Designing a minibinder against an HMA domain-containing protein

The target is an HMA domain-containing protein from Eubacteriales.

Target sequence: MKAVLKVRGISNISDVNKIRRAIAENEGVVACEISRQKEEISIVYDNHSVSLDSIAISIEDLGYTVI

Starting binder sequence: SRKKKLKKLEKLVKKFEKKVKKLLKEYGIKKYKIERGVDEEKVKAFLYLQIEESFFAFQASFKTEGQAEEALEFAEESLKELLQ

A model of the two together, with the target as the first chain:
């Protein structure tokens, strides 16, 4: 599965690193790409192992807004 | 065995890293940070790529050659889009 999440609050490289680490803790994520310029996170994941909602919750728990 | 799986994953992620570096060179990206390894607890390979000037980060995590191929295709798409 491939999905794109729109995310607010990414302002520096530290934010980028926090978000990628949180995504990586979700078992079943194969790859992700974080673009501050687009305010987007693109995710390749196994939807039998993890849901997009749980990935989004992981990001929101850090204080970022997922749209 | 666990030992054999980890050794196979290390070889796989080294090949993945080489392919990613080749893409970076092909696309003219010279300033980047790349790290790779194997998570022994979860028995999976990982690679992290950061291009600070573009505020771009890419991360892959995989257990199989099929997942690594999927991650590589995604990396190529992501880098191509970054340059456009």
């Amino acid at each position: 599965m491939k999905a794109v999440l729109k995310v607010r609050g990414i302002s520096n490289i530290s934010d980028v690193n926090k978000i990628r680490r949180a995504i990586a803790e979700n078992e079943g994520v194969v790859a992700c790409e974080i673009s501050r310029q687009k305010e987007e996170i693109s995710i390749v994941y196994d939807n039998h192992s993890v849901s997009l909602d749980s990935i989004a919750i992981s990001i929101e728990d850090l204080g970022y807004t997922v749209i | 065995s666990r030992k054999k799986k980890l050794k196979k994953l290390e070889k796989l992620v080294k090949k993945f890293e080489k392919k990613v570096k080749k893409l970076l060179k092909e696309y003219g990206i010279k300033k980047y940070k790349i790290e790779r390894g194997v998570d022994e607890e979860k028995v999976k390979a990982f690679l992290y790529l950061q291009i600070e000037e573009s505020f771009f980060a890419f991360q892959a995590s995989f257990k199989t050659e099929g997942q690594a191929e999927e991650a590589l295709e995604f990396a190529e798409e992501s880098l191509k889009e970054l340059l456009q």

All structures and binding outcomes described here are computed predictions, not measurements.

The first candidate carries S78Y in the binder's second helix, and it is predicted to hold the target about as firmly as the starting design, our initial reference. Serine and tyrosine both rest against the target's E33, so the much larger side chain finds no new partner. The reference stays as it is.

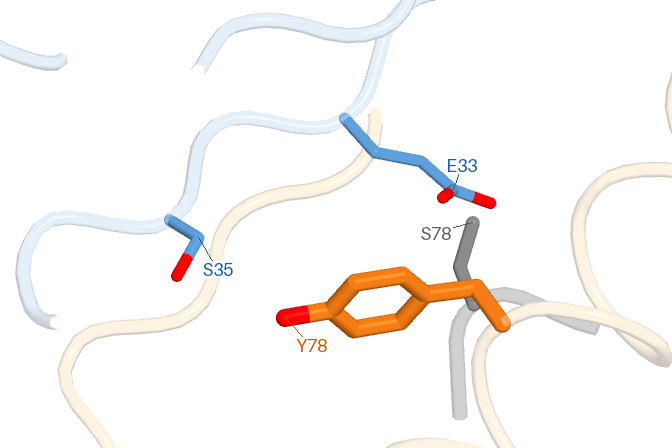
S78Y beside target E33 and S35, with the old side chain in gray, the new one in orange and target residues in blue. Only one of the repeated predictions is pictured each time, with dashes for its possible hydrogen bonds; the text counts only contacts that most of the models share.

After S54N, in the loop leading into the third strand, the binder is expected to bind as before. Serine has no steady contact with the target, and asparagine only grazes the target's Q37, apparently too lightly to matter. The mutation is set aside.

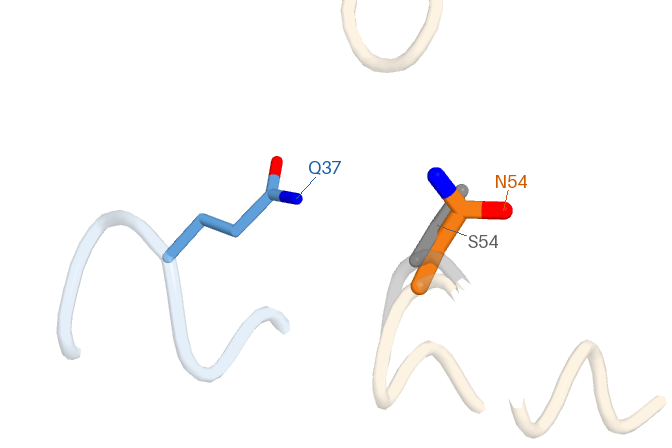
S54N with target Q37.

The F74Y candidate, altered in the second helix, is predicted to bind less tightly than the reference. F74 covers a broad patch formed by the target's K2, A31, C32, E33, S42 and V44, and tyrosine touches the same residues. The contacts alone do not explain the loss, though burying a polar hydroxyl on this partly nonpolar surface may be costly. Phenylalanine stays.

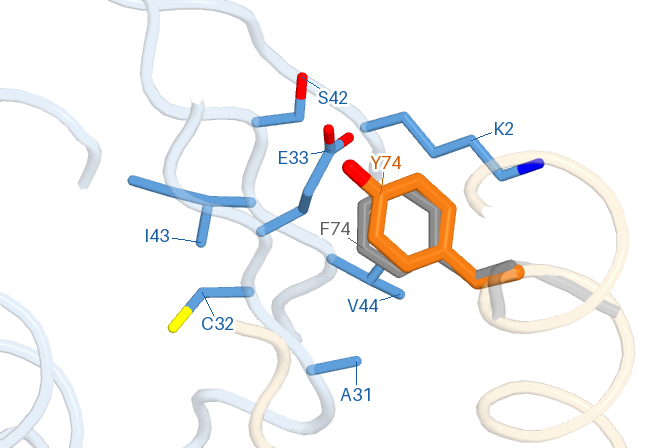
F74Y among target K2, A31, C32, E33, S42, I43 and V44.

Q67I, in the same helix, loosens the binder's modelled hold. Isoleucine keeps glutamine's contact with target V30 and adds target D46, but the whole binder shifts. Its A57 now makes a backbone hydrogen bond with target C32, and its F55 pairs with A57's original partner, target I34. The binder's second strand also loses contacts with target N17, R20 and E27. This slipped strand pairing probably costs more than the new contact offers, and Q67 is retained.

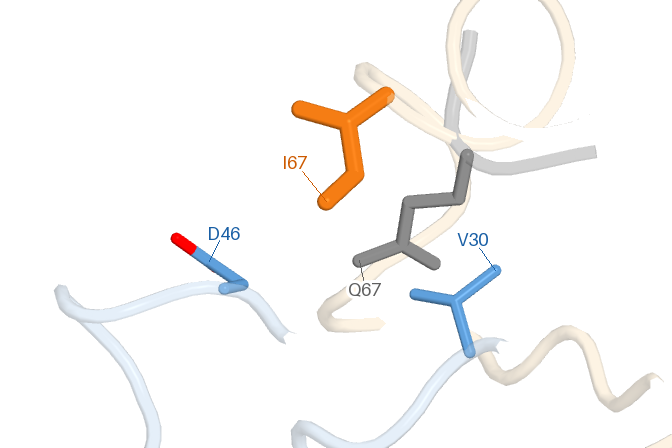
Q67I with target V30 and D46, the old binder overlaid on the new pose.

With A57L, in the third strand, computed binding holds steady. The backbone hydrogen bond to target I34 survives, and leucine adds contacts with target V16 and R20. Meanwhile the binder's Q50 loses its hydrogen bond to target N17, so gains and losses may cancel. The reference keeps alanine.

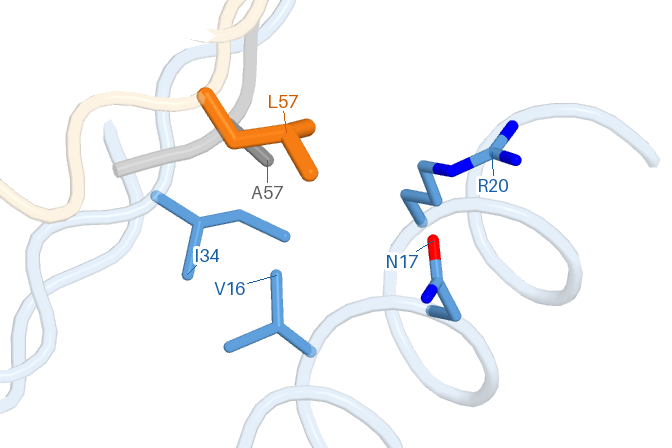
A57L with target V16, N17, R20 and I34.

For Q59W, further along that strand, the prediction is a loss of affinity. Glutamine lies against the target's R20 and forms hydrogen bonds to both its side chain and its backbone. Tryptophan keeps the backbone pairing with target C32 and spreads over target R20, A24, V29 and C32, but makes neither bond to R20. Extra surface seems a poor substitute for those polar interactions, and the mutation is dropped.

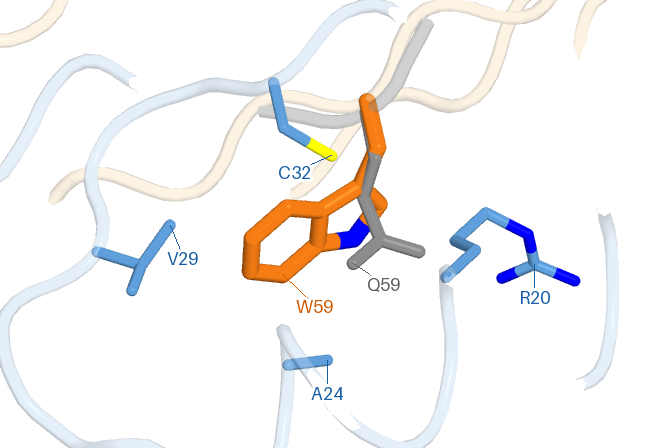
Q59W with target R20, A24, V29 and C32.

With K63H, in the loop after the third strand, the modelled binder holds the target about as firmly as the reference. Lysine forms a salt bridge with target E27, which the shorter, mostly neutral histidine only brushes. That bridge appears dispensable in this setting, but the swap brings no benefit and K63 remains.

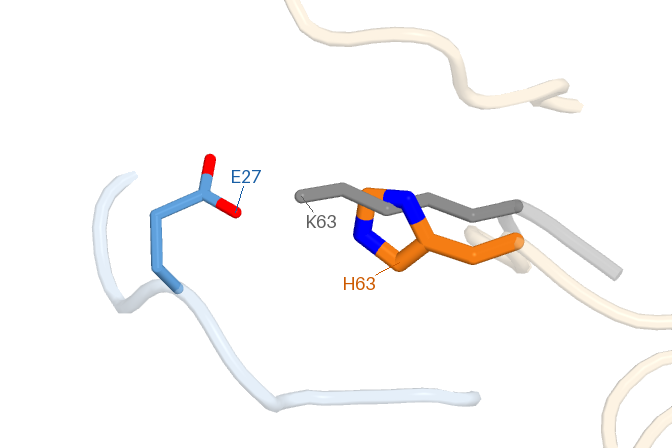
K63H with target E27.

After K44R, in the second strand, the binder is predicted to bind tighter. Lysine's salt bridge with target E27 gives way to a hydrogen bond from arginine to the backbone of target A24. Arginine's longer reach and broad hydrogen-bonding tip may suit this part of the target's helix. The gain comes even though the binder's Q50 loses its bond to target N17, and its F55 and Q59 lose packing against target N12 and R20, respectively. This candidate becomes the reference.

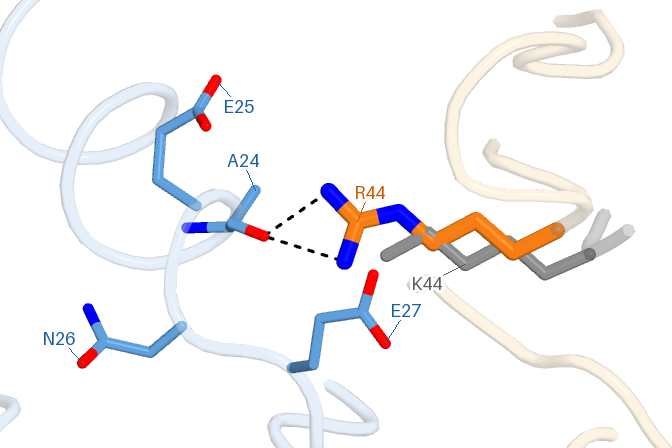
K44R with target A24, E25, N26 and E27.

Adding the loop mutation S54A is expected to make the binder bind less tightly than the new reference. Neither serine nor alanine has a lasting target contact, so any cause is probably indirect. The binder gains contacts with target N12, I13 and N17, but its R44 lets go of target A24 and its K63 of target E27. This candidate is not carried forward.

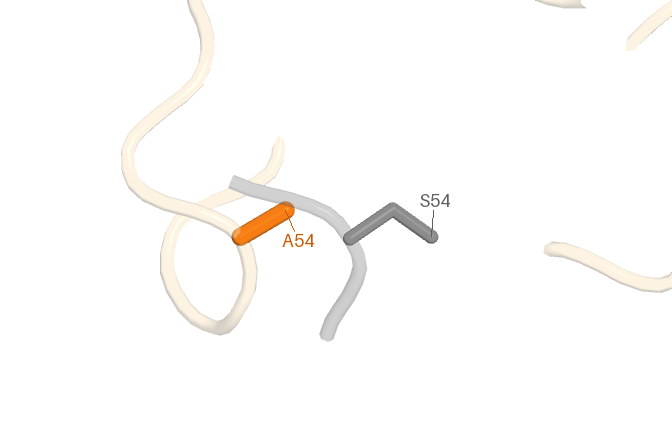
S54A, with no target residue near enough to draw.

The loop mutation K63N makes the predicted hold looser. Neutral asparagine gives up the salt bridge to target E27 and finds no replacement, and the binder's R44 also loses its bond to target A24. Histidine was tolerated without the bridge in the earlier background, so the disturbance at R44 may be part of the difference. Lysine is kept.

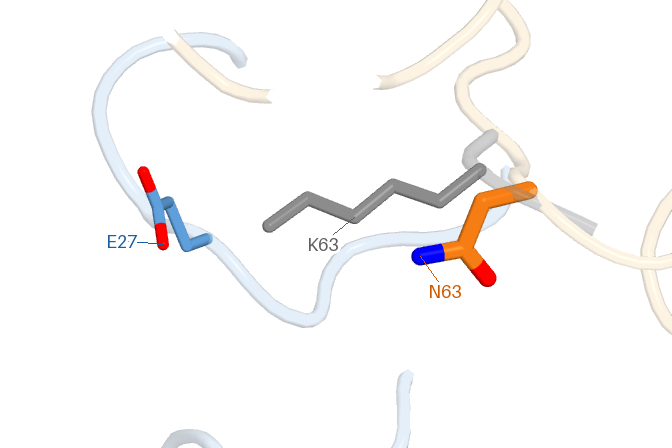
K63N with target E27.

With E73K, in the second helix, modelled binding stays level. Neither glutamate nor lysine engages the target consistently, which probably explains why even a reversal of charge has so little effect. The reference is unchanged.

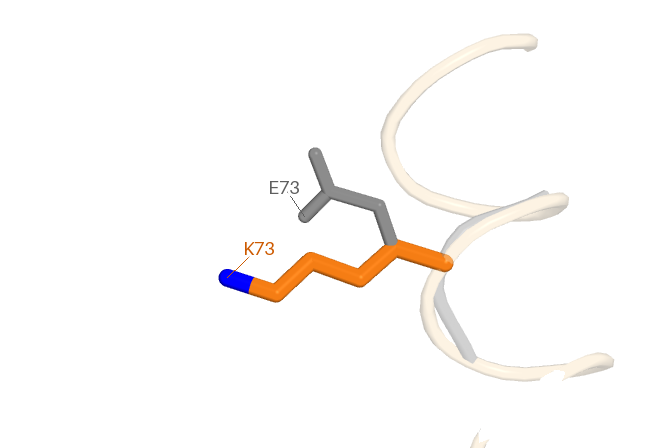
E73K, with no target residue close enough to show.

For F55G, at the start of the third strand, the predicted outcome is a gain of affinity. Phenylalanine leans against target R36 and Q37, whereas glycine makes a backbone-to-backbone hydrogen bond with R36. Removing the ring and freeing the backbone may let the two chains pair over a longer stretch.

Target R20 is also more closely engaged, gaining a salt bridge from the binder's E35 along with packing and a hydrogen bond to its backbone from the binder's Q59. The bond from binder R44 to target A24 disappears. The reference now carries K44R and F55G.

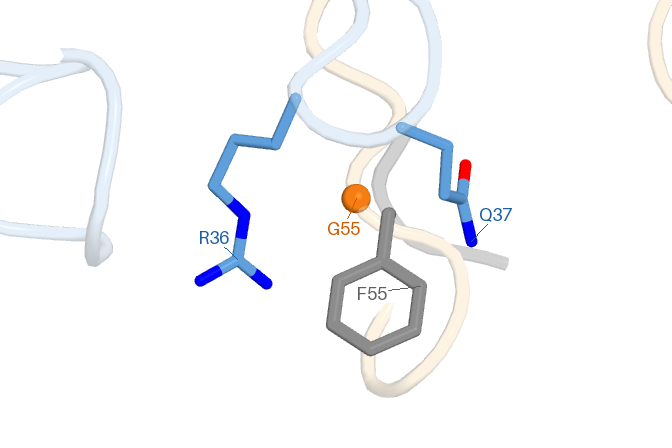
F55G with target R36 and Q37.

With A60K, in the third strand, the binder is predicted to hold the target far less firmly. Alanine sits in light contact with target V30 and A31. The lysine version cannot be placed reliably on the target, so its contacts are unknown. A plausible reading is that a long, charged side chain has no room where the strands meet. Alanine stays.

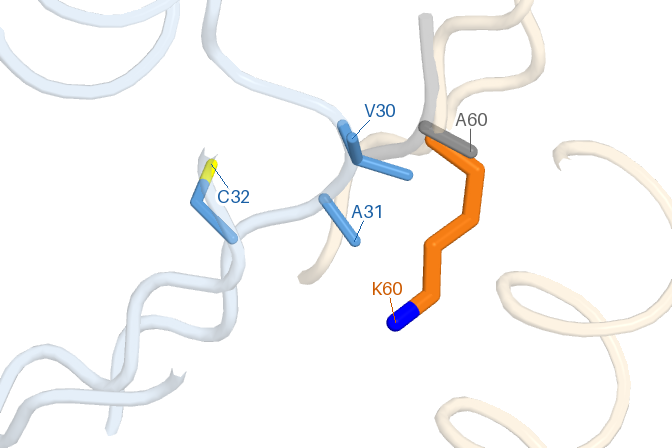
A60K with target V30, A31 and C32.

After E70F, in the second helix, the binder is expected to bind more loosely. Glutamate rests against target V44, but phenylalanine settles on nothing in the target. A hydrophobic ring might look like a natural partner for valine, yet its shape apparently does not fit from this position. E70 is retained.

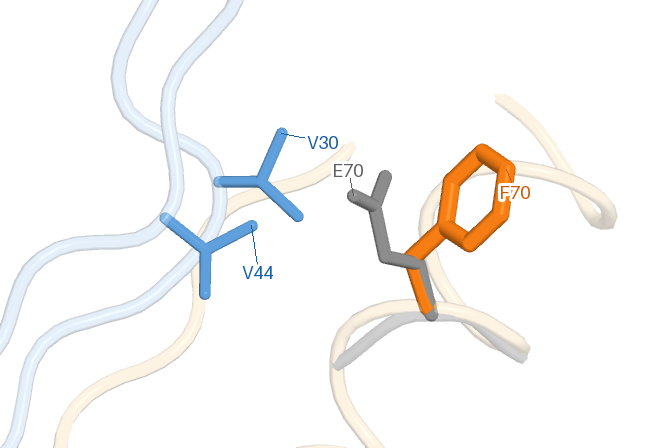
E70F with target V30 and V44.

The F74L candidate is predicted to bind about as well as the reference. Leucine keeps the contacts with target A31, C32 and V44 while giving up target K2, E33 and S42. The binder's E35 and E70 also lose their contacts with target R20 and V44, respectively. Taken with the tyrosine result, this suggests that nonpolar cover for the hydrophobic part of the patch matters more than an aromatic ring. The reference keeps F74.

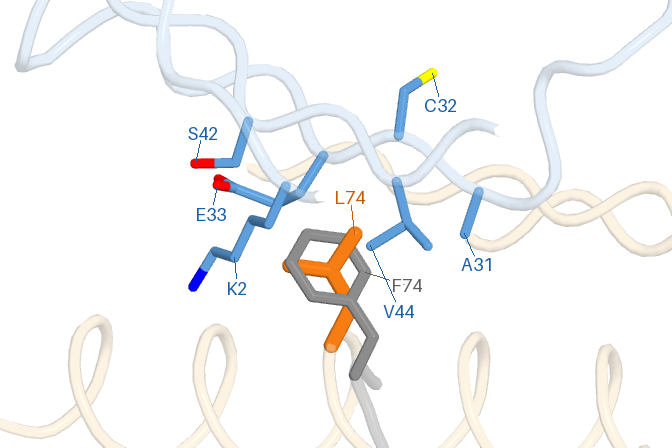
F74L among target K2, A31, C32, E33, S42 and V44.

K42R, in a binder loop, leaves the computed hold neither tighter nor looser. Lysine makes a salt bridge with target E25, while arginine has the same charge but only skims that residue. The bridge seems to contribute little, and the mutation is not adopted.

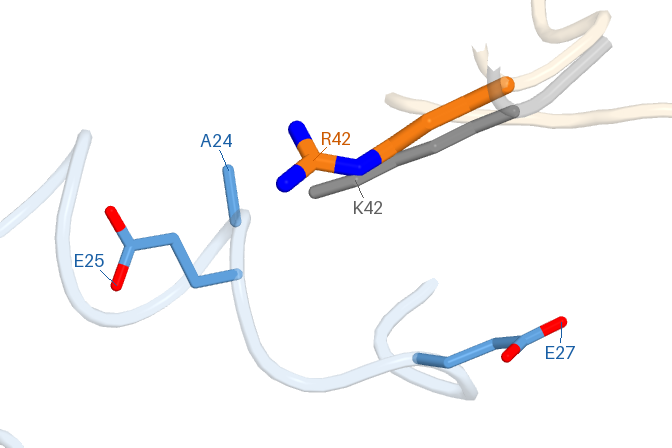
K42R with target A24, E25 and E27.

With Q50W, in the second strand, predicted binding holds steady. Glutamine touches target I13, and tryptophan lies against target R20 instead. The binder's E35 loses its salt bridge to that arginine, and its G55 loses the backbone bond to target R36. The new ring contact may just offset those losses, and Q50 stays.

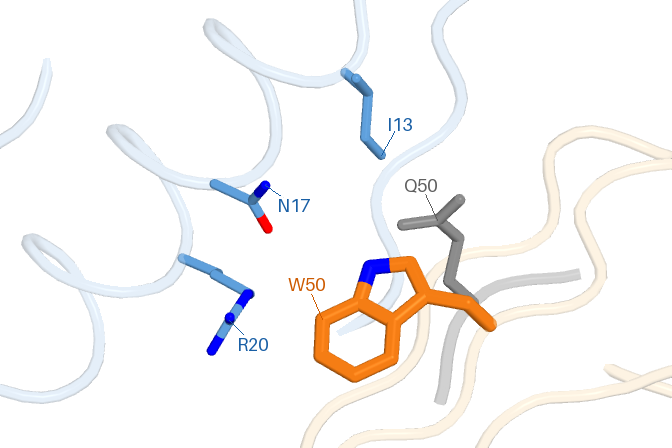
Q50W with target I13, N17 and R20.

For Q59I, in the third strand, the prediction is a large loss of affinity. Isoleucine preserves the backbone pairing with target C32 and touches target R20, C32 and I34, but its side chain cannot make glutamine's hydrogen bonds to R20. The salt bridge from binder E35 to that arginine goes too. As with tryptophan, nonpolar contact appears unable to replace glutamine's polar grip, and the mutation is dropped.

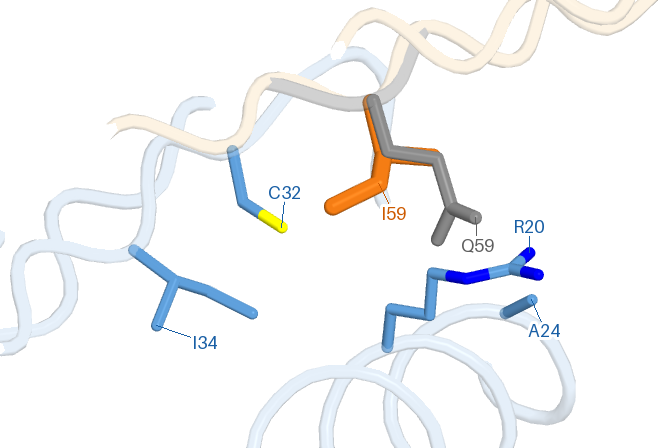
Q59I with target R20, A24, C32 and I34.

With S54A, now made alongside K44R and F55G, the modelled binder holds the target more firmly. Serine's hydrogen bond with target Q37, which involves backbone atoms, fades to a glancing contact with alanine, while the binder's nearby E52 gains a salt bridge to target R36. The same mutation lowered predicted binding when its neighbor was F55, so glycine may allow the loop to settle differently. This time it is carried forward.

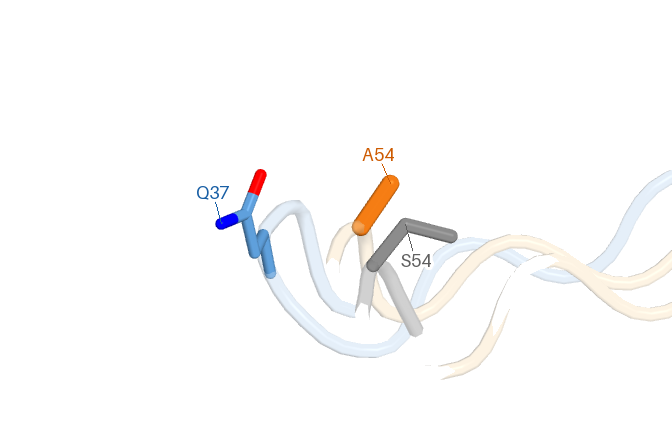
S54A with target Q37.

The best design overall combines K44R, S54A and F55G. It is predicted to bind far better than the starting design, and its interface is modelled with confidence.

Final binder sequence: SRKKKLKKLEKLVKKFEKKVKKLLKEYGIKKYKIERGVDEEKVRAFLYLQIEEAGFAFQASFKTEGQAEEALEFAEESLKELLQ

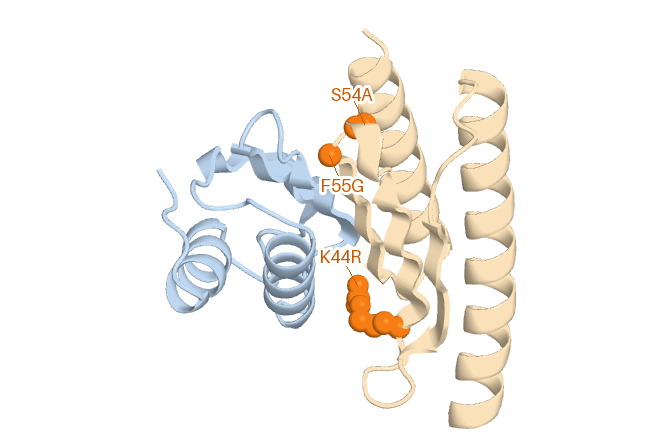
The final complex, with the target in pale blue, the binder in pale orange and the side chains that differ from the start as orange spheres.

Against this target, the predictions favor a binder that lays a strand alongside the target's own. Binder G55, A57, Q59 and S61 pair through their backbones with target R36, I34, C32 and V30, respectively. Glycine is preferred to phenylalanine at binder position 55, and alanine at 54 helps only in the background containing that glycine. Position 57 accepts alanine or leucine. Position 59 favors glutamine, probably for its hydrogen bonds to target R20, and position 60 does far better with a small alanine than with lysine.

Around that strand, the predictions favor a nonpolar phenylalanine or leucine at binder position 74 to cover target A31, C32 and V44, with glutamine at 67 against target V30 and glutamate at 70 against target V44. Arginine is preferred to lysine at binder position 44, although its bond to target A24 does not persist in the final design. The individual salt bridges from binder K42 and K63 look less important, and positions 50, 73 and 78 tolerate the substitutions tried.

The binder changes to avoid are lysine at 60 and isoleucine at 59 above all, followed by tryptophan at 59, asparagine at 63, isoleucine at 67, phenylalanine at 70 and tyrosine at 74. Large hydrophobic replacements bring no predicted gain in this series, which instead favors keeping the strands in register and target R20 supplied with polar partners.